# Mutating an antibody against a DUF951 protein

The target is a DUF951 domain-containing protein from Tissierellia: MKILKYFEGEIVTLKKPHACGENRWKILKKGVDVKLQCEECGKIVSLERIEFERRIRRILLDTGKWIAIVNRE

Its site spans strands and loops, mixing acidic and basic side chains with hydrophobic patches.

The starting binder is an antibody Fv: VH: EVQLLESGGGLVQPGGSLRLSCAASGFAFSFSTMNWVRQAPGKGLEWVSSISGRGTLTYYADSLKGRFTISRDNSKNTLYLQMNSLRAEDTAVYYCAREIRLSLYIWGQGTLVTVSS VL: QSVLTQPPSASGTPGQRVTISCTGTSSNKFRDGVFSWYQQLPGTAPKLLIYGNNIRPSGVPNRFSGSKSGTSASLAISGLRSEDFADYYCGTFDVSTPSTVFGGGTRLEIK

In silico complex, binder last:
């Protein structure tokens, strides 16, 4: 099982966008649950970590480049 | 190199208005949460406002009571703070800062706002 | 009143080690919170020293270290130098605002 690398304050995409159409999510808290805030409408959702890791797809690097989460070293 | 350069500070009378600017370079500004932080003379740091990378989410310290408006122009890589109904207690150095991993990673040098009659 | 409490001052002599504390209330947000530390040299802007409780940004010497225990964080400075004379602020991200909350600051004197 690959350990995914992501941290609080990073911006990710999920398998499906939020109902508002936005798919940029800011990680606010990384605990038993992961708290995410939609970058367009501000809605905060919580996912169990396992479920979050099934849904996460891409992560935004500090350079402004998006990469697949499985390629994050 | 990453740079943040504030401008627009100065002397203003109580009740007046002032617009601060923060020019950004060297990073993906349009994806970055930006913050204003102020520091009154001889005092500590006080968070003022933040704005999401798209500019759709804005937040303010309760102490401002709706007098300040944060905004950004991503085509110009510039962050703004519109300050209205200024009071003596707003006298401070105002810093812009880039948020990375929920911390204020890069700071400008600050611009001084003095509210005095 | 700041919800993060720091001692107003600390002191040491060159070559010594000093620690500066930062204590939140017993709230769970500080127990699970991630702390940062900022250095402000006289007349200059703040500079990030530590984020993620214990991570140094590029360019910060390894004599600066951070740690966390419960709702408390500590900044340790080993091998004190005269250039370490500064104000030091802790901060944590408060999800409810959402924004950085700062401690009141600690003035470090080098004697």
């Amino acid at each position: 099982m690959k350990i995914l690398k992501y941290f609080e304050g990073e911006i990710v995409t999920l398998k499906k966008p939020h109902a508002c159409g936005e798919n940029r999510w800011k990680i606010l808290k990384k605990g038993v649950d992961v708290k995410l805030q939609c970058e367009e409408c501000g809605k905060i959702v919580s996912l169990e970590r396992i479920e979050f890791e099934r849904r996460i797809r891409r992560i935004l690097l500090d350079t402004g480049k998006w990469i697949a989460i499985v390629n994050r070293e | 190199e990453v740079q943040l350069l504030e401008s627009g500070g100065g002397l203003v009378q109580p009740g007046g208005s002032l617009r601060l600017s923060c020019a950004a370079s060297g990073f993906a500004f349009s994806f970055s949460t930006m913050n204003w932080v102020r520091q009154a003379p001889g005092k500590g740091l006080e968070w003022v406002s933040s704005i999401s990378g798209r500019g759709t989410l804005t937040y303010y310290a309760d102490s401002l009571k709706g007098r300040f408006t944060i905004s950004r122009d991503n085509s110009k890589n510039t962050l703004y703070l519109q300050m209205n109904s200024l009071r003596a207690e707003d006298t401070a150095v105002y810093y812009c800062a880039r948020e990375i991993r929920l911390s204020l990673y890069i700071w400008g040098q600050g611009t001084l706002v003095t509210v005095s009659s | 009143q700041s919800v993060l409490t720091q001692p107003p001052s600390a002191s040491g002599t060159p070559g010594q080690r000093v620690t500066i504390s930062c204590t939140g209330t017993s709230s769970n947000k500080f127990r699970d919170g991630v702390f940062s530390w900022y250095q402000q040299l006289p007349g200059t802007a703040p500079k990030l020293l530590i984020y993620g409780n214990n991570i140094r940004p590029s360019g910060v010497p390894n004599r600066f270290s951070g740690s966390k225990s419960g709702t408390s964080a500590s900044l340790a400075i080993s091998g004190l130098r005269s250039e370490d004379f500064a104000d030091y602020y802790c901060g944590t991200f408060d999800v409810s605002t959402p924004s950085t909350v700062f401690g009141g600051g600690t003035r470090l004197e080098i004697k």

Numbering is sequential along each chain. Antibody residues are marked heavy or light, and all others belong to the target. Every structure and binding outcome here is computed rather than measured. Each mutant is compared with its parent, the best design so far.

## 1. Heavy S30T

Heavy Ser30, in CDR-H1, grazes Arg24. Does S30T help or hurt?

Neither, by prediction, so the parent stays. The threonine makes no lasting contact, suggesting a peripheral position.

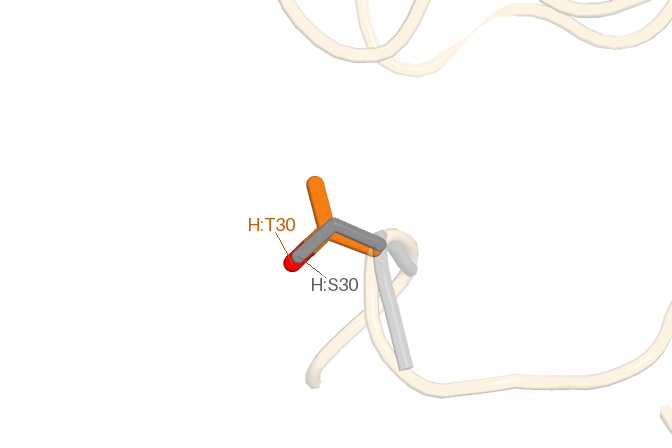
Heavy S30T, with the old side chain gray and the new orange; target residues, blue in other close-ups, are too distant to appear. Only one of the repeated predictions is pictured each time, with dashes for its possible hydrogen bonds; the text follows the consensus of the predictions, so the two can differ.

## 2. Light D32E

Light Asp32, in CDR-L1, rests against Lys29 in a salt bridge. Does D32E give the target a stronger partner than the parent?

No, an equivalent one is predicted, and the parent stays. Glutamate keeps the charge and the bridge. Elsewhere, heavy Arg98 gains a hydrogen bond to the Asp62 backbone and heavy Arg101 meets Glu10, without evident benefit.

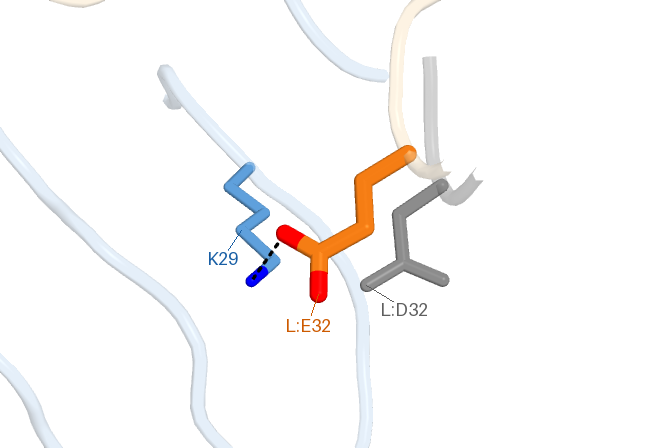
Light D32E beside target Lys29.

## 3. Light F93D

Light Phe93, in CDR-L3, lies against Leu28. Would the F93D mutant lose grip on the target?

Yes, its predicted grip loosens, and it is dropped. The mutant cannot be placed reliably, but a charged aspartate is probably a poor neighbor for leucine.

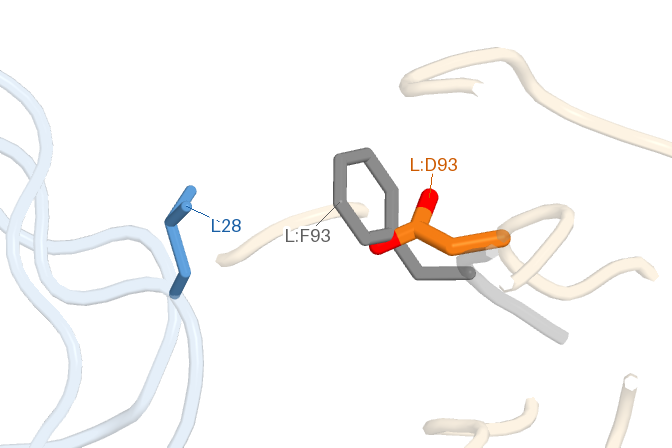
Light F93D with target Leu28.

## 4. Heavy R98F with light V34P

Heavy Arg98, in CDR-H3, brushes Asp62, and light Val34, in CDR-L1, brushes Glu8. Does R98F/V34P help or hurt?

It helps predicted binding and becomes the parent. The phenylalanine has no stable target contact and the proline only skims Glu8, so contacts do not explain the gain. Neither mutation can be credited alone.

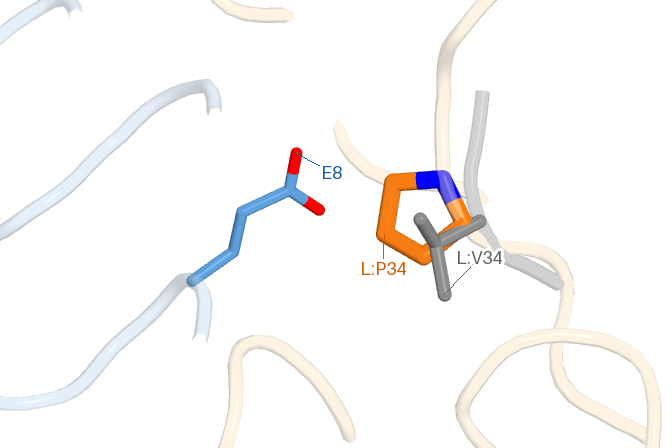
Light V34P near target Glu8.

## 5. Heavy L57D/Y59D

In CDR-H2, heavy Leu57 lies against Gln37, Glu39 and Gly42, while heavy Tyr59 hydrogen-bonds to Gln37. Does L57D/Y59D make a stronger partner?

No, a far weaker one is predicted, and the parent stays. Heavy Asp57 bonds to Gln37 and touches Gly42, heavy Asp59 loses steady contact, and heavy Arg54 gains a salt bridge to Glu40. Added negative charge near Glu39 and Glu40, with reduced packing, probably outweighs the new bonds.

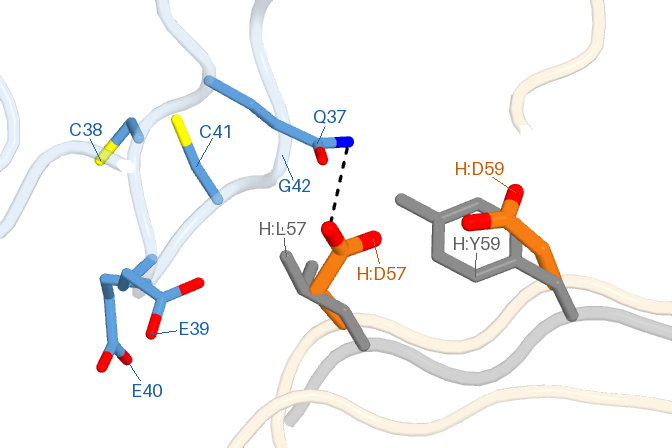
Heavy L57D/Y59D with target Gln37 through Gly42.

## 6. Heavy L57F/L102I

Heavy Leu57 touches Gln37, Glu39 and Gly42, and heavy Leu102, in CDR-H3, touches Glu8 and Gly9. Would L57F/L102I lose grip?

Yes, its modelled grip loosens, and both mutations are dropped. The phenylalanine adds Glu40 and Cys41, while the isoleucine trades Gly9 for Leu28. Other contacts appear, but heavy Phe31 leaves Leu60, heavy Arg54 loses its packing with Arg24, and heavy Thr56 loses its bond to the Glu39 backbone. Either new shape may unsettle the fit.

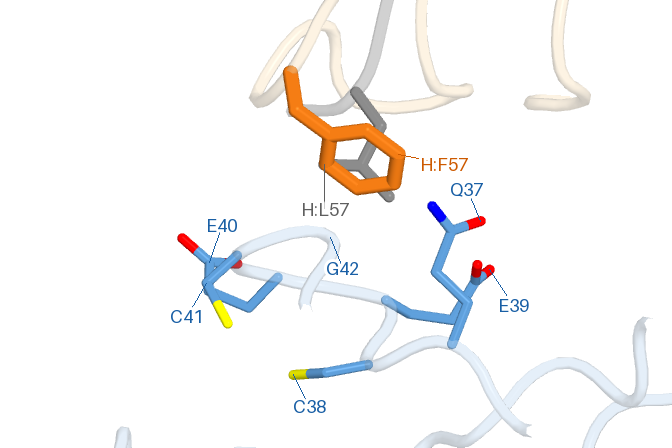
Heavy L57F with target Gln37 through Gly42.

## 7. Heavy L102Y

Heavy Leu102 sits against Glu8 and Gly9. Does L102Y help or hurt?

It hurts predicted binding, so leucine stays. Tyrosine keeps both contacts, reaches Lys26 and bonds to the Ile27 backbone, while heavy Arg54 pairs with Glu40. However, light Phe93 loses Leu28, so the larger ring may disrupt more valuable packing than it adds.

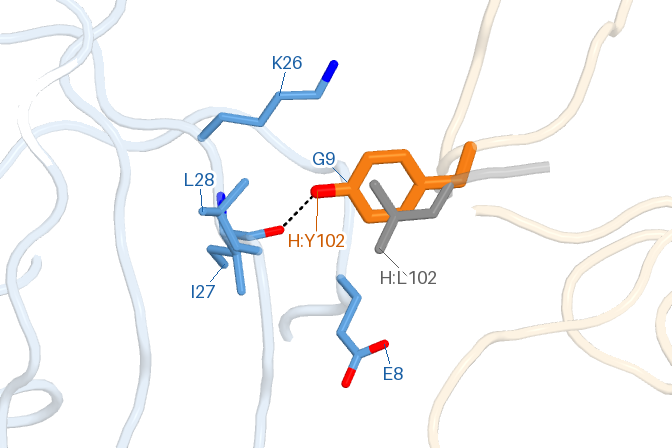
Heavy L102Y among target Glu8, Gly9 and Lys26 through Leu28.

## 8. Heavy L57Y with light V95Y

Heavy Leu57 meets Gln37, Glu39 and Gly42, and light Val95, in CDR-L3, meets Leu28. Does L57Y/V95Y give the target a stronger partner?

No, a far weaker one is expected, and it is discarded. Heavy Tyr57 hydrogen-bonds to Gln37 and Glu39, and light Tyr95 touches Leu28 and Lys29. Heavy Arg54 pairs with Glu40, but heavy Arg101 approaches the similarly charged Arg72. Crowding or repulsion may contribute, though the contacts hardly explain so large a loss.

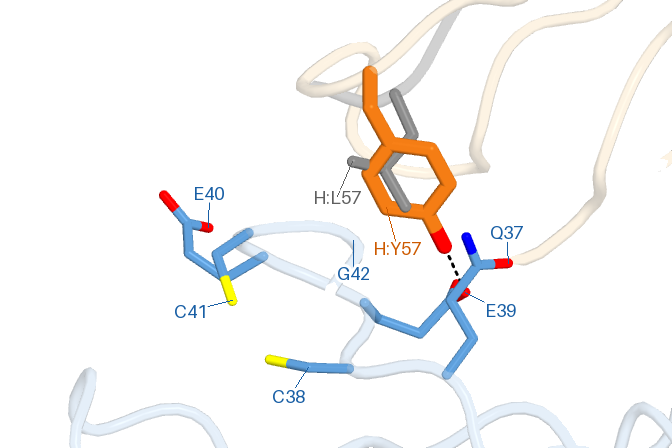
Heavy L57Y with target Gln37 through Gly42.

## 9. Heavy G53A

Heavy Gly53, in CDR-H2, has no consistent target contact. Would G53A lose grip?

No, its predicted grip tightens, and it becomes the parent. Alanine lightly touches Arg24 and Glu39. Its methyl group may fill a small gap or restrain the loop.

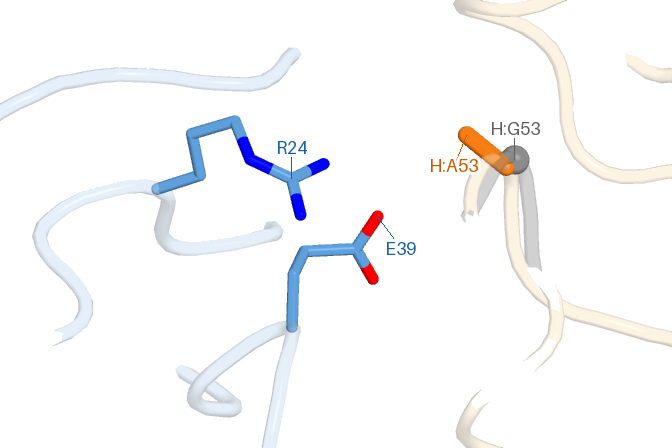
Heavy G53A near target Arg24 and Glu39.

## 10. Heavy A28P/L57A

Heavy Ala28, in CDR-H1, skims Asp62, Thr63 and Gly64, and heavy Leu57 now rests on Glu39, Cys41 and Gly42. Does A28P/L57A help or hurt?

It hurts predicted binding badly, and the parent stays. The proline keeps the same faint contacts, while heavy Ala57 scarcely reaches Glu39 through Gly42. Lost leucine packing is the likely cost, despite new hydrogen bonds from heavy Ser52 and heavy Thr56.

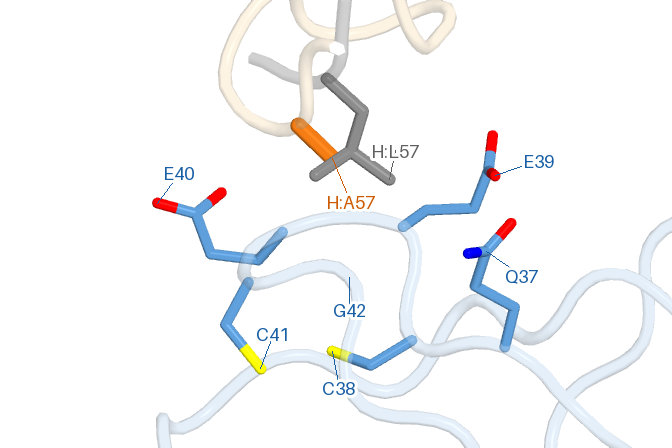
Heavy L57A with target Gln37 through Gly42.

## 11. Heavy R54E/L102I

Heavy Arg54, in CDR-H2, lies against Arg24 despite their like charges, and heavy Leu102 touches Glu8 and Gly9. Does R54E/L102I make a stronger partner?

No, a far weaker one is predicted, and it is dropped. No dependable bound structure emerges. Glutamate might suit Arg24 yet repel Glu22, the arginine's salt-bridge partner in the starting design. The isoleucine may also contribute.

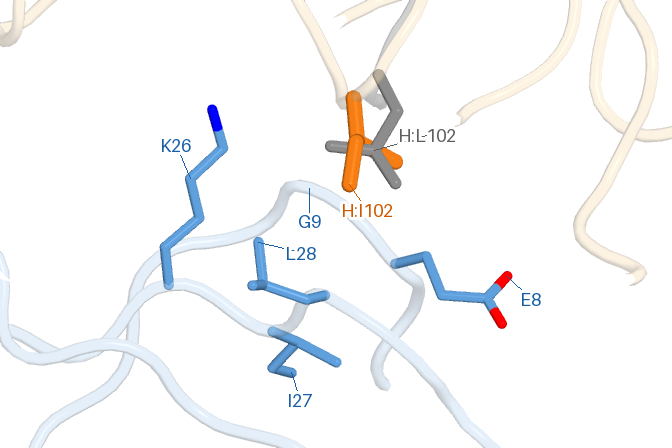
Heavy L102I, with the mutant laid onto the parent's pose, near target Glu8, Gly9 and Lys26 through Leu28.

## 12. Light I55E

Light Ile55, in CDR-L2, makes no sustained target contact. Would I55E lose grip?

No, its computed grip tightens, and it becomes the parent. The glutamate merely grazes Phe7, which does not explain the gain.

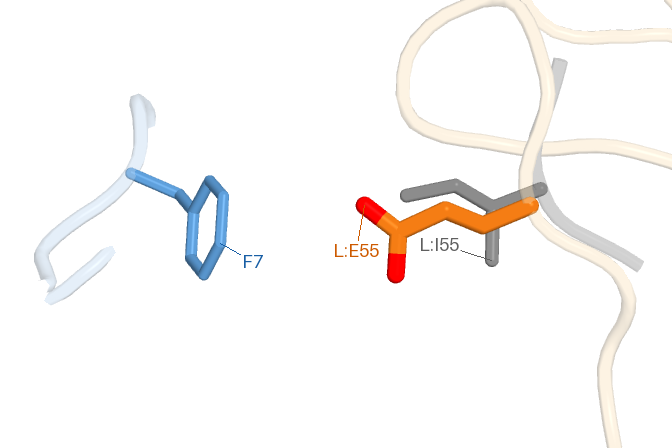
Light I55E near target Phe7.

## 13. Light D32S

Light Asp32 still forms its salt bridge with Lys29. Does D32S help or hurt?

Neither, by prediction, so aspartate stays. A backbone hydrogen bond to Lys29 replaces the bridge. Since serine and glutamate are both tolerated, the charge seems dispensable.

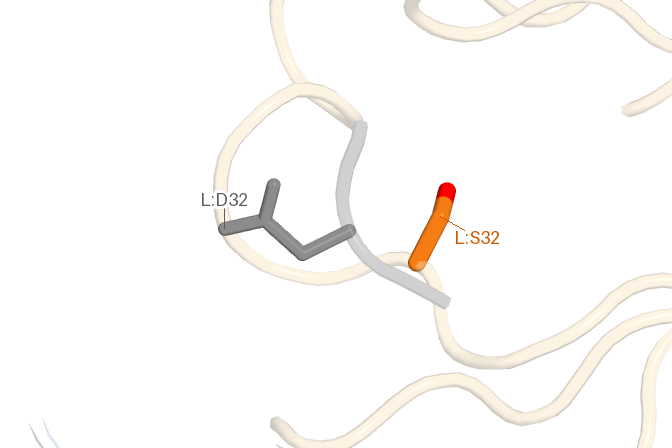
Light D32S, with the parent laid onto the new pose and no target residue near enough to draw.

## 14. Heavy T33R

Heavy Thr33, in CDR-H1, hydrogen-bonds to Lys26. Does T33R give the target a stronger partner?

No, a far weaker one is predicted, so threonine stays. Arginine replaces the bond with a positive charge beside Lys26, and heavy Ile100 loses contact with Asp62. Repulsion and bulk are the likely causes.

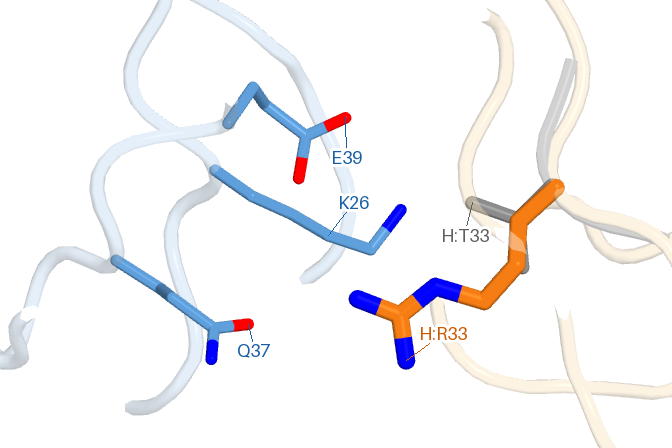
Heavy T33R with target Lys26, Gln37 and Glu39.

## 15. Heavy A28P

Heavy Ala28 brushes Asp62, Thr63 and Gly64. Would A28P alone lose grip?

No, its predicted grip stays about the same, and the parent is kept. Proline settles against Thr63 and Gly64. Its neutrality points to heavy L57A as the cause of the loss in mutant 10.

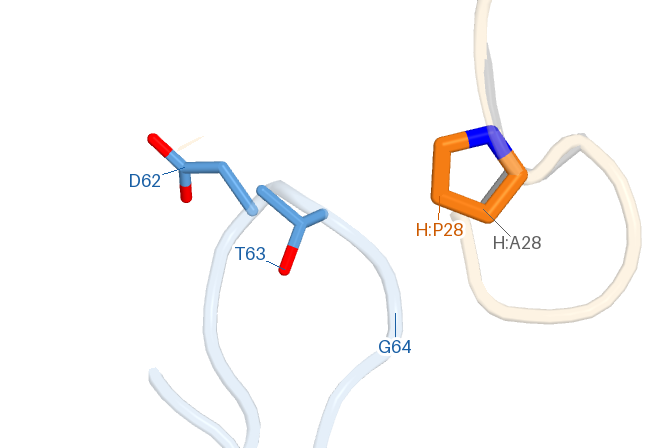
Heavy A28P beside target Asp62, Thr63 and Gly64.

## What the target wants

The best design carries heavy G53A/R98F and light V34P/I55E, and is predicted to bind far better than the start: VH: EVQLLESGGGLVQPGGSLRLSCAASGFAFSFSTMNWVRQAPGKGLEWVSSISARGTLTYYADSLKGRFTISRDNSKNTLYLQMNSLRAEDTAVYYCAFEIRLSLYIWGQGTLVTVSS VL: QSVLTQPPSASGTPGQRVTISCTGTSSNKFRDGPFSWYQQLPGTAPKLLIYGNNERPSGVPNRFSGSKSGTSASLAISGLRSEDFADYYCGTFDVSTPSTVFGGGTRLEIK

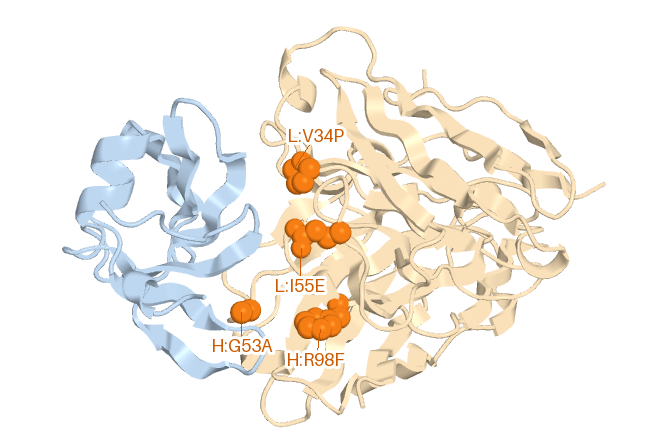
The final complex, with the target pale blue, the antibody pale orange and mutated side chains as orange spheres.

The predictions favor polar or acidic partners for Lys26, supplied by heavy Thr33 and heavy Glu99, and hydrophobic cover for Leu28 from light Phe93 and light Val95. In CDR-H2, they favor small heavy Ala53 and medium-sized, nonpolar heavy Leu57, alongside heavy Arg54 pairing with Glu22, heavy Thr56 bonding to the Glu39 and Glu40 backbone, and heavy Tyr59 bonding to Gln37. Heavy Leu102 suits Glu8 and Gly9. Heavy positions 28 and 30 and light position 32 tolerate the mutations tried.

They disfavor positive charge beside Lys26, acids facing Leu28 or the Glu39 loop, and probably shrinking heavy Leu57. Mutants placing aromatic rings at heavy 57, heavy 102 or light 95 all fare worse despite added contacts, though only heavy L102Y is tested alone. The predicted gains come from positions with little or no previous contact, with the main interface preserved.